# A helical minibinder against PilM

The starting design was a 64-residue helical minibinder, modelled against the type IV pilus biogenesis protein PilM from Betaproteobacteria.

Target sequence: MFLALVMFFTGKEAPRQAQITAAIQADSSATSFLAYGKAVRGYLNDHPTASGSVDDAALAAYFLPGYIRDDRWTNLVEGTSLYVFATDATEKGTVVRLFELSQRSVLVGAKNQVTGRLISANGFDTGIDLPAAIPNNAAVMMGR

Starting binder: MSYEEELRESLEEIAKNGASASGLAKLFRKMVKKVGIDAEKIEKITDEMRKFVRKNKVKAWPLQ

Backbone model:
Amino acid sequence: MFLALVMFFTGKEAPRQAQITAAIQADSSATSFLAYGKAVRGYLNDHPTASGSVDDAALAAYFLPGYIRDDRWTNLVEGTSLYVFATDATEKGTVVRLFELSQRSVLVGAKNQVTGRLISANGFDTGIDLPAAIPNNAAVMMGR
Amino acid sequence: MSYEEELRESLEEIAKNGASASGLAKLFRKMVKKVGIDAEKIEKITDEMRKFVRKNKVKAWPLQ
Repeated sequence: MFLALVMFFTGKEAPRQAQITAAIQADSSATSFLAYGKAVRGYLNDHPTASGSVDDAALAAYFLPGYIRDDRWTNLVEGTSLYVFATDATEKGTVVRLFELSQRSVLVGAKNQVTGRLISANGFDTGIDLPAAIPNNAAVMMGR
Repeated sequence: MSYEEELRESLEEIAKNGASASGLAKLFRKMVKKVGIDAEKIEKITDEMRKFVRKNKVKAWPLQ
């Protein structure tokens, strides 16, 4: 009986532990994404005519102390538009967490693979066409 | 007419004629076309629409 109870409780805790781990990973990824985006915005505030992708050498002075560069994130500046985006498809949990941390910004979501448009993290089609450089299903945060 | 004034007038018309999530979605896309890809203005449009949704108890608005 005691071993069966331990196995029973352990079995119930395994799915919960996986959910907790996934939530921590989503929060870590979304926080890293936002920190990267903040550095890019800081650079653009000082360099308003910048265009193209702002590289890590240019961003070095704009990362917060202690930020570890996460190379999953990149940027593109096109005219007056900034796109901060993932270099590959992004876990939906990360996109949802990014939306929450952005105070539910309509400009945070993912690139829809069918339409190429920004779909906000809660499924709202914004009607905004995204550049071809952004991978399908990648997390996207627009701004400037 | 400024985008703020156009948004206000459009929301007043929607409230008068029966507010719905689909009507607000269409207004959002119209306003994005008017202001262009201007993140600050788009966020303000979203904030005003959220206020409208709460005041008028619009069901199923996804950006609540």

The binder lay mostly across target loops. From helix 2, A25 and F28 rested on the target's F124, F28 also reached V106 and T126, and R29 hydrogen-bonded to the backbone of D125. Along helix 3, A39, I42, E43, T46 and R50 met the target's G143, L107, S105, V106 and R104, respectively. In the C-terminal loop, W61, P62 and L63 gathered around the target's F124.

All structures, and all verdicts on whether binding rose, fell or held, came from computation and not from measurement. Each round mutated the best design so far, called the template.

## Hydrophobic contacts at L107 and F124

The first round made I42→A in helix 3, and the predicted effect was negative. Isoleucine had lain against the target's L107, whereas the mutant could not be placed reliably. Alanine was probably too short to cover that leucine.

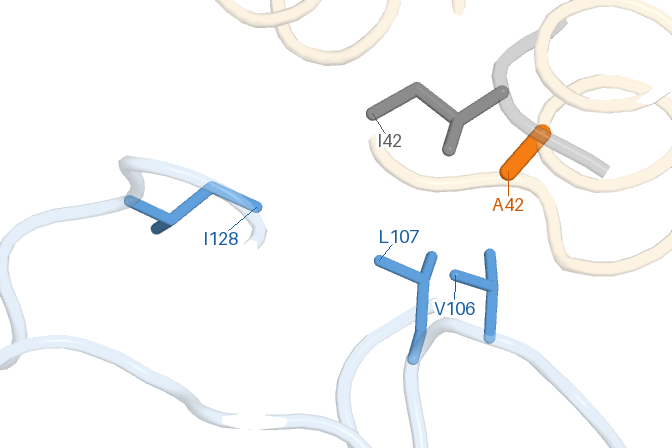
I42→A near the target's V106, L107 and I128, with the old side chain gray, the new one orange and target residues blue. In every panel, a dashed line is a polar contact in that particular model; only those that persist from model to model count as bonds in the text.

W61→V, in the C-terminal loop, was predicted to weaken binding. The tryptophan had offered a broad ring face to the target's F124, which a small branched valine presumably could not replace. No dependable model of the complex emerged.

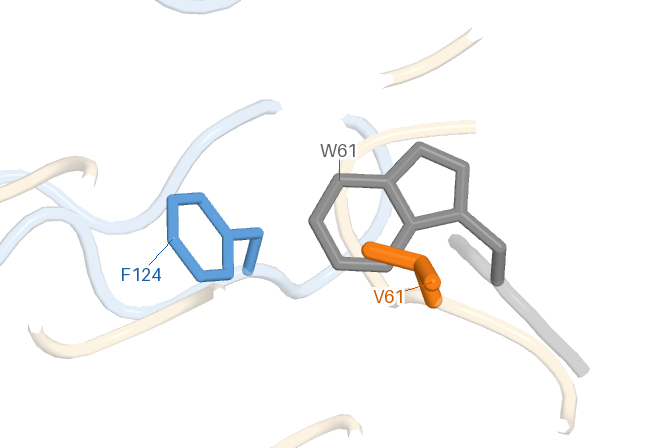
W61→V beside the target's F124.

## Helix 2 and its partners

With V32→E/E43→V, predicted binding was much weaker. V32 in helix 2 had only grazed the target's I128, while E43 had hydrogen-bonded to S105. The pair put a charge near a hydrophobic residue and removed a polar contact. Either could have been costly, and the mutant's placement was too uncertain to say more.

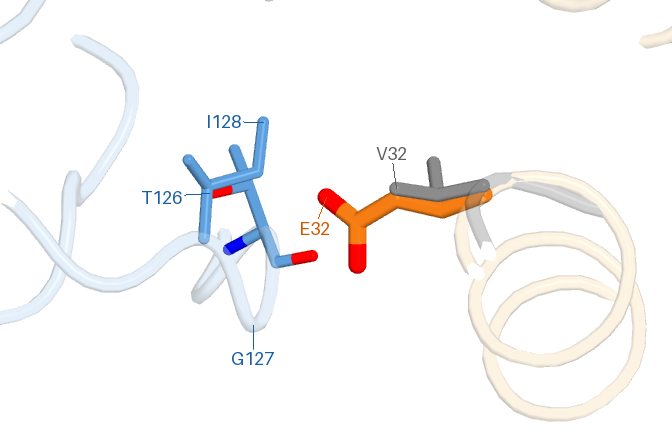
V32→E, overlaid on the template's pose, with the target's T126, G127 and I128.

R29→N/L63→S was expected to hurt badly, and it too left the binding mode unresolved. Asparagine may have fallen short of the target's D125 backbone, which arginine had reached, and serine gave up leucine's hydrophobic contact with V106 and F124. Their shares could not be separated.

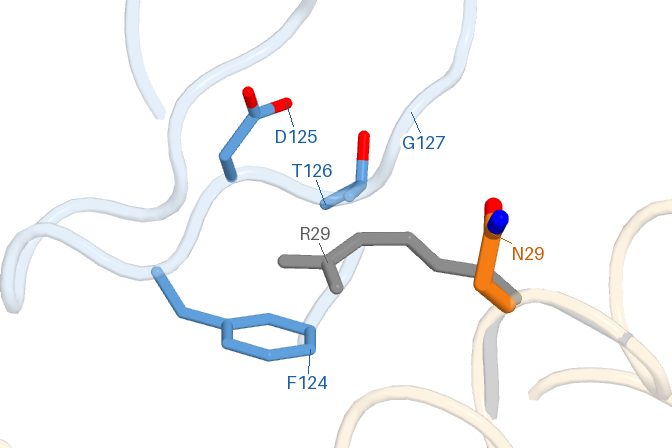
R29→N, superposed on the template's pose, beside target residues F124 to G127.

## Helix 3 along the R104–L107 loop

R50→D was predicted to impair binding. R50 had sat close to the like charge of the target's R104, so an acid might have seemed a natural partner. But the arginine had also leaned on R104 and donated a hydrogen bond to its backbone, a role aspartate's side chain could not fill. The mutant had no well-defined position.

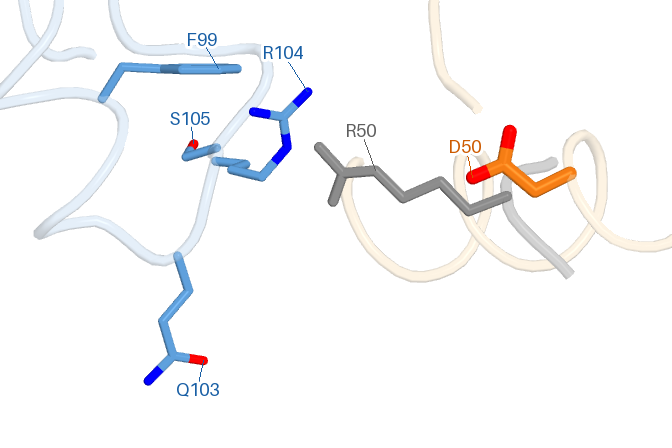
R50→D among the target's F99, Q103, R104 and S105.

For I42→V/E43→F, the predicted effect was negative. Valine shortened the side chain facing the target's L107, and phenylalanine could not keep the hydrogen bond to S105. With no trustworthy complex to inspect, neither could be singled out.

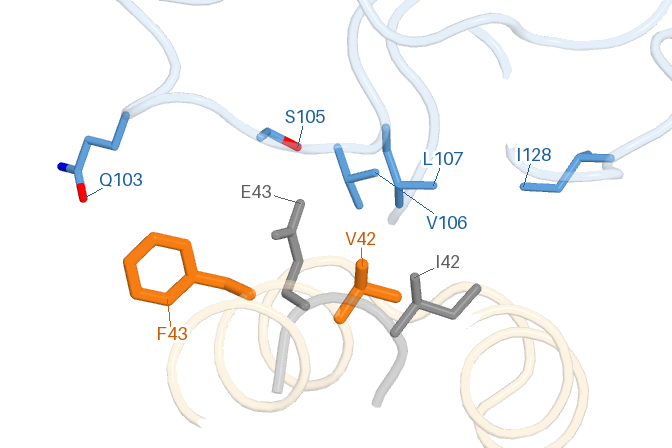
I42→V/E43→F with the target's Q103, S105, V106, L107 and I128.

## Around F124, L107 and G143

R29→F/P62→R was predicted to weaken binding sharply, and the docking became uncertain. Phenylalanine could not supply R29's hydrogen bond to the target's D125 backbone. P62 had touched F124 and bonded to N122 through its own backbone, so arginine brought a charge to a largely hydrophobic spot. Either mutation may have been responsible.

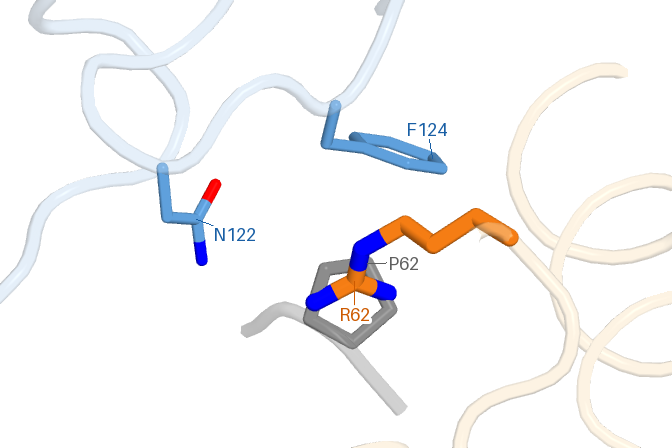
P62→R, set onto the template's pose, near the target's N122 and F124.

I42→M was expected to hurt severely, and no convincing arrangement was found. Methionine kept the position hydrophobic, but it was longer, more flexible and unbranched. Together with the alanine result, this suggested that the site beside the target's L107 depended on isoleucine's particular shape.

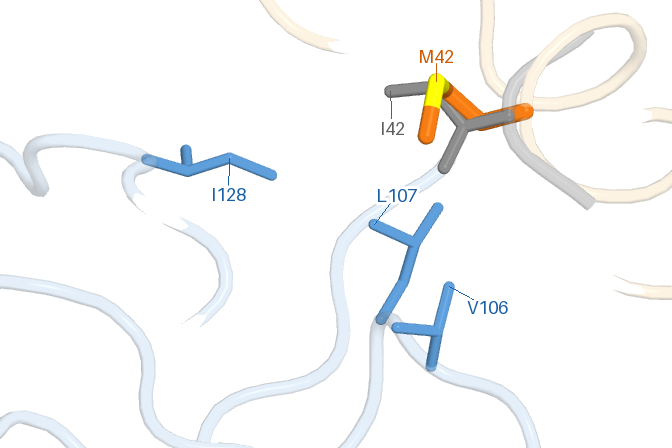
I42→M, overlaid on the template's pose, with the target's V106, L107 and I128.

Predicted binding was also far weaker after A39→M. This helix 3 alanine had sat against the target's G143, where the lack of a side chain allowed a close approach. Methionine probably did not fit, although the model was too uncertain to show a clash.

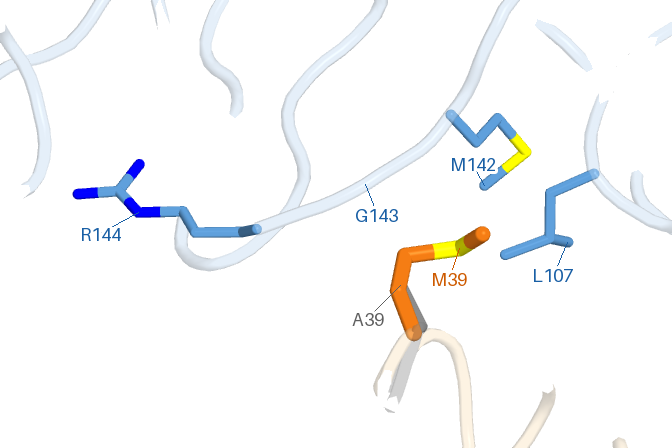
A39→M, superposed on the template's pose, facing the target's L107, M142, G143 and R144.

## The region of R104, V106 and F124

L63→V was predicted to impair binding. Leucine had spanned the target's V106 and F124, and the valine mutant did not settle into a reliable pose. Like the earlier serine, valine may simply have lacked the reach.

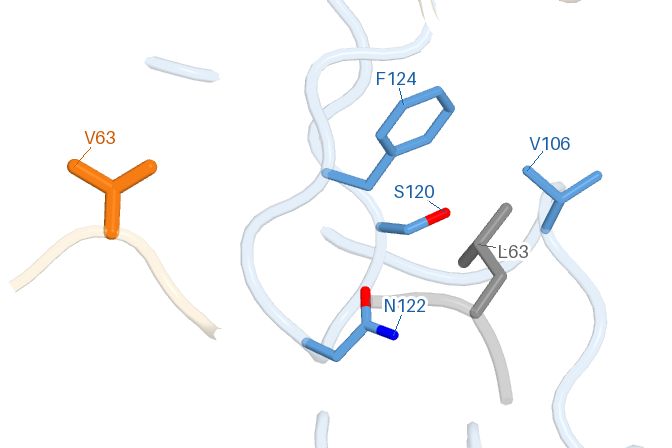
L63→V, set onto the template's pose, with the target's V106, S120, N122 and F124.

R50→E had a negative predicted effect. Glutamate offered more length than aspartate, yet it too surrendered arginine's hydrogen bond to the target's R104 backbone and left the placement in doubt. Arginine's contacts apparently mattered more in this template than a complementary charge.

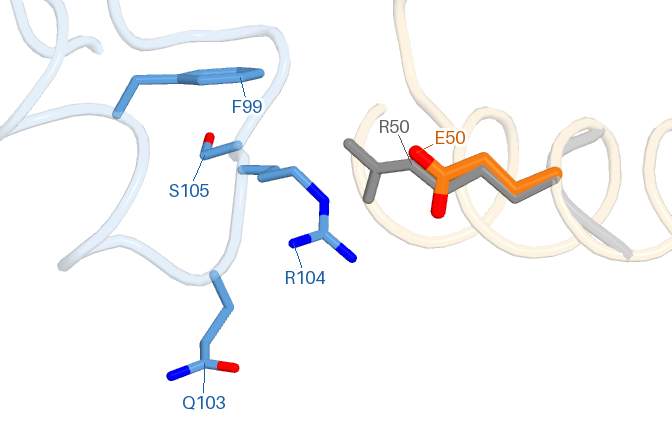
R50→E near the target's F99, Q103, R104 and S105.

Y3→W/T46→Y was predicted to strengthen binding, and it became the template. Position 3, in helix 1, made no consistent target contact with either residue. T46 had touched only the target's V106, while tyrosine also reached F124 and hydrogen-bonded to N122. The binder shifted, so that F28 and L63 lost V106 and R50 lost its bond to the R104 backbone. The tyrosine's reach was the likelier explanation, but it was not tested alone.

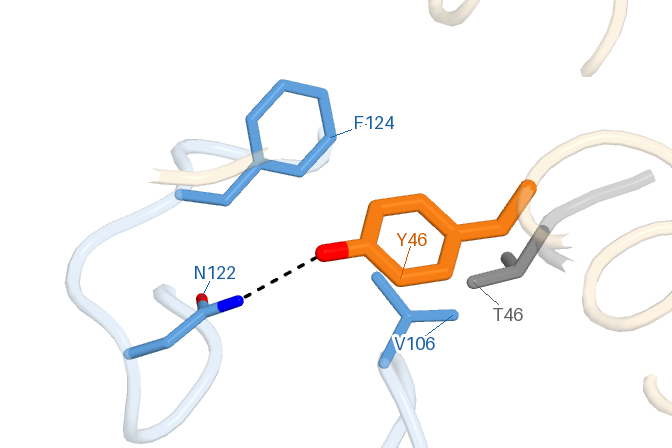
T46→Y with the target's V106, N122 and F124.

On this template, A25→L/I42→V was expected to hurt. Leucine turned a marginal contact with the target's F124 into a full one, but valine only brushed V106 and L107, where isoleucine had sat firmly against L107. E43 gained a bond to the target's V106 backbone, and R29 lost its bond to D125. Looser packing at position 42 fitted the earlier rounds, though A25→L could also have contributed.

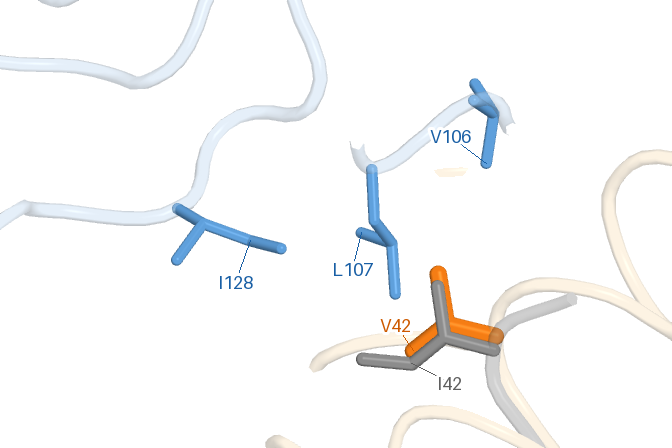
I42→V beside the target's V106, L107 and I128.

E43→M was predicted to impair binding greatly. Glutamate had hydrogen-bonded to the target's S105 while lying against S105 and L107. Methionine touched V106 and L107 but made no such bond. As with valine and phenylalanine here, hydrophobic surface seemed a poor substitute for a polar partner to the serine.

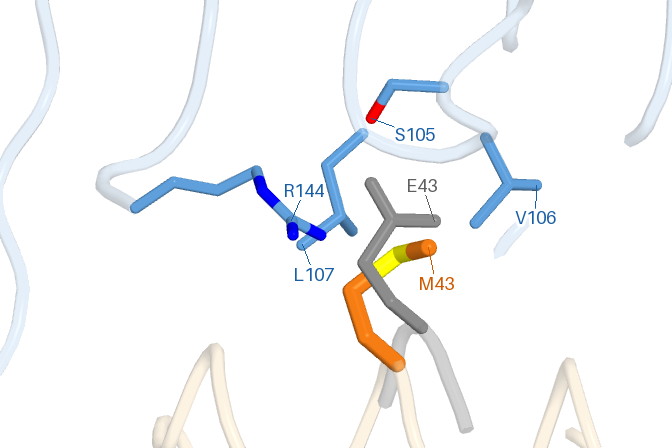
E43→M among the target's S105, V106, L107 and R144.

## The S81 strand and the N122–G127 loop

The predicted effect of R29→H/I37→D was positive, and both mutations were carried forward. Histidine kept the bond to the target's D125 backbone, added one to that of G127 and touched T126. In the loop between helices 2 and 3, I37 had contacted the target's S81 and I128, bonding to S81 through its backbone. Aspartate also bonded to S81 and traded I128 for M142, while E43 lost its L107 contact. Both new residues plausibly suited these polar groups, but neither was isolated.

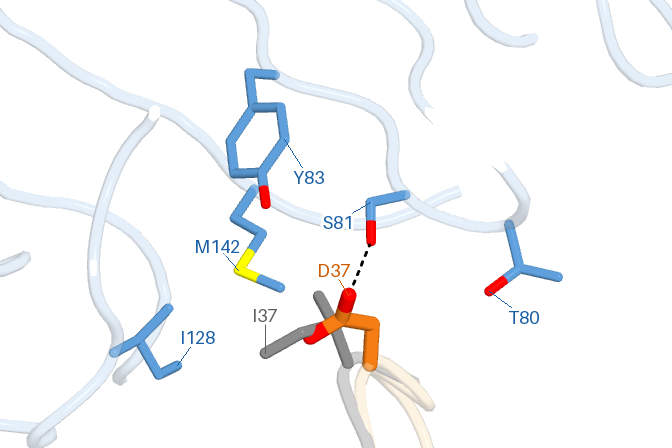
I37→D with the target's T80, S81, Y83, I128 and M142.

P62→F was predicted to improve binding and was kept. Like proline, phenylalanine touched the target's F124 and bonded to N122 through its backbone, so its own contacts did not explain the gain. Elsewhere, A25 and H29 closed onto F124 and F28 regained V106, while H29 let go of T126 and G127. An aromatic ring, unlike the arginine tried earlier, may have helped the binder settle around F124.

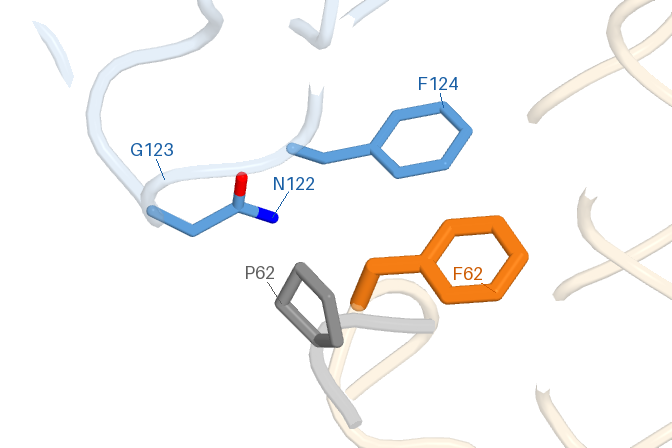
P62→F beside the target's N122, G123 and F124.

## What PilM asked of a binder

The best design carried Y3→W/R29→H/I37→D/T46→Y/P62→F. Its predicted binding was much stronger than that of the starting design, and its interface was modelled with confidence.

Final binder: MSWEEELRESLEEIAKNGASASGLAKLFHKMVKKVGDDAEKIEKIYDEMRKFVRKNKVKAWFLQ

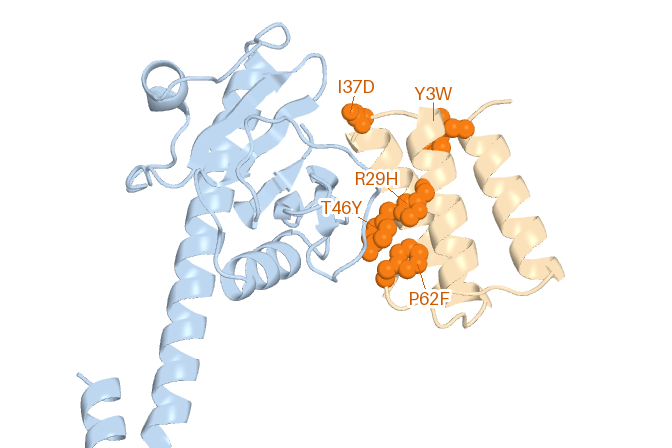
The whole final complex, with the target pale blue, the binder pale orange and side chains differing from the start as orange spheres.

The predictions favored a largely aromatic shell around the target's F124, built from the binder's F28, H29, W61 and F62, together with A25. On helix 3, they favored a small residue at 39, isoleucine at 42 against the target's L107, and glutamate at 43 to bond with S105. Tyrosine at 46 ended up touching V106 alone among target residues.

The favored polar contacts often involved main chain: H29 bonded to the target's D125 backbone, and the backbones of D37 and F62 bonded to S81 and N122. Support for H29, D37 and Y46 came only from paired mutations.

The predictions argued against bulk at 39, a shorter or unbranched side chain at 42, and hydrophobic replacements at 43. In the starting pose, they also disfavored shrinking W61 or L63, and placing an acid at 50 despite the target's nearby R104.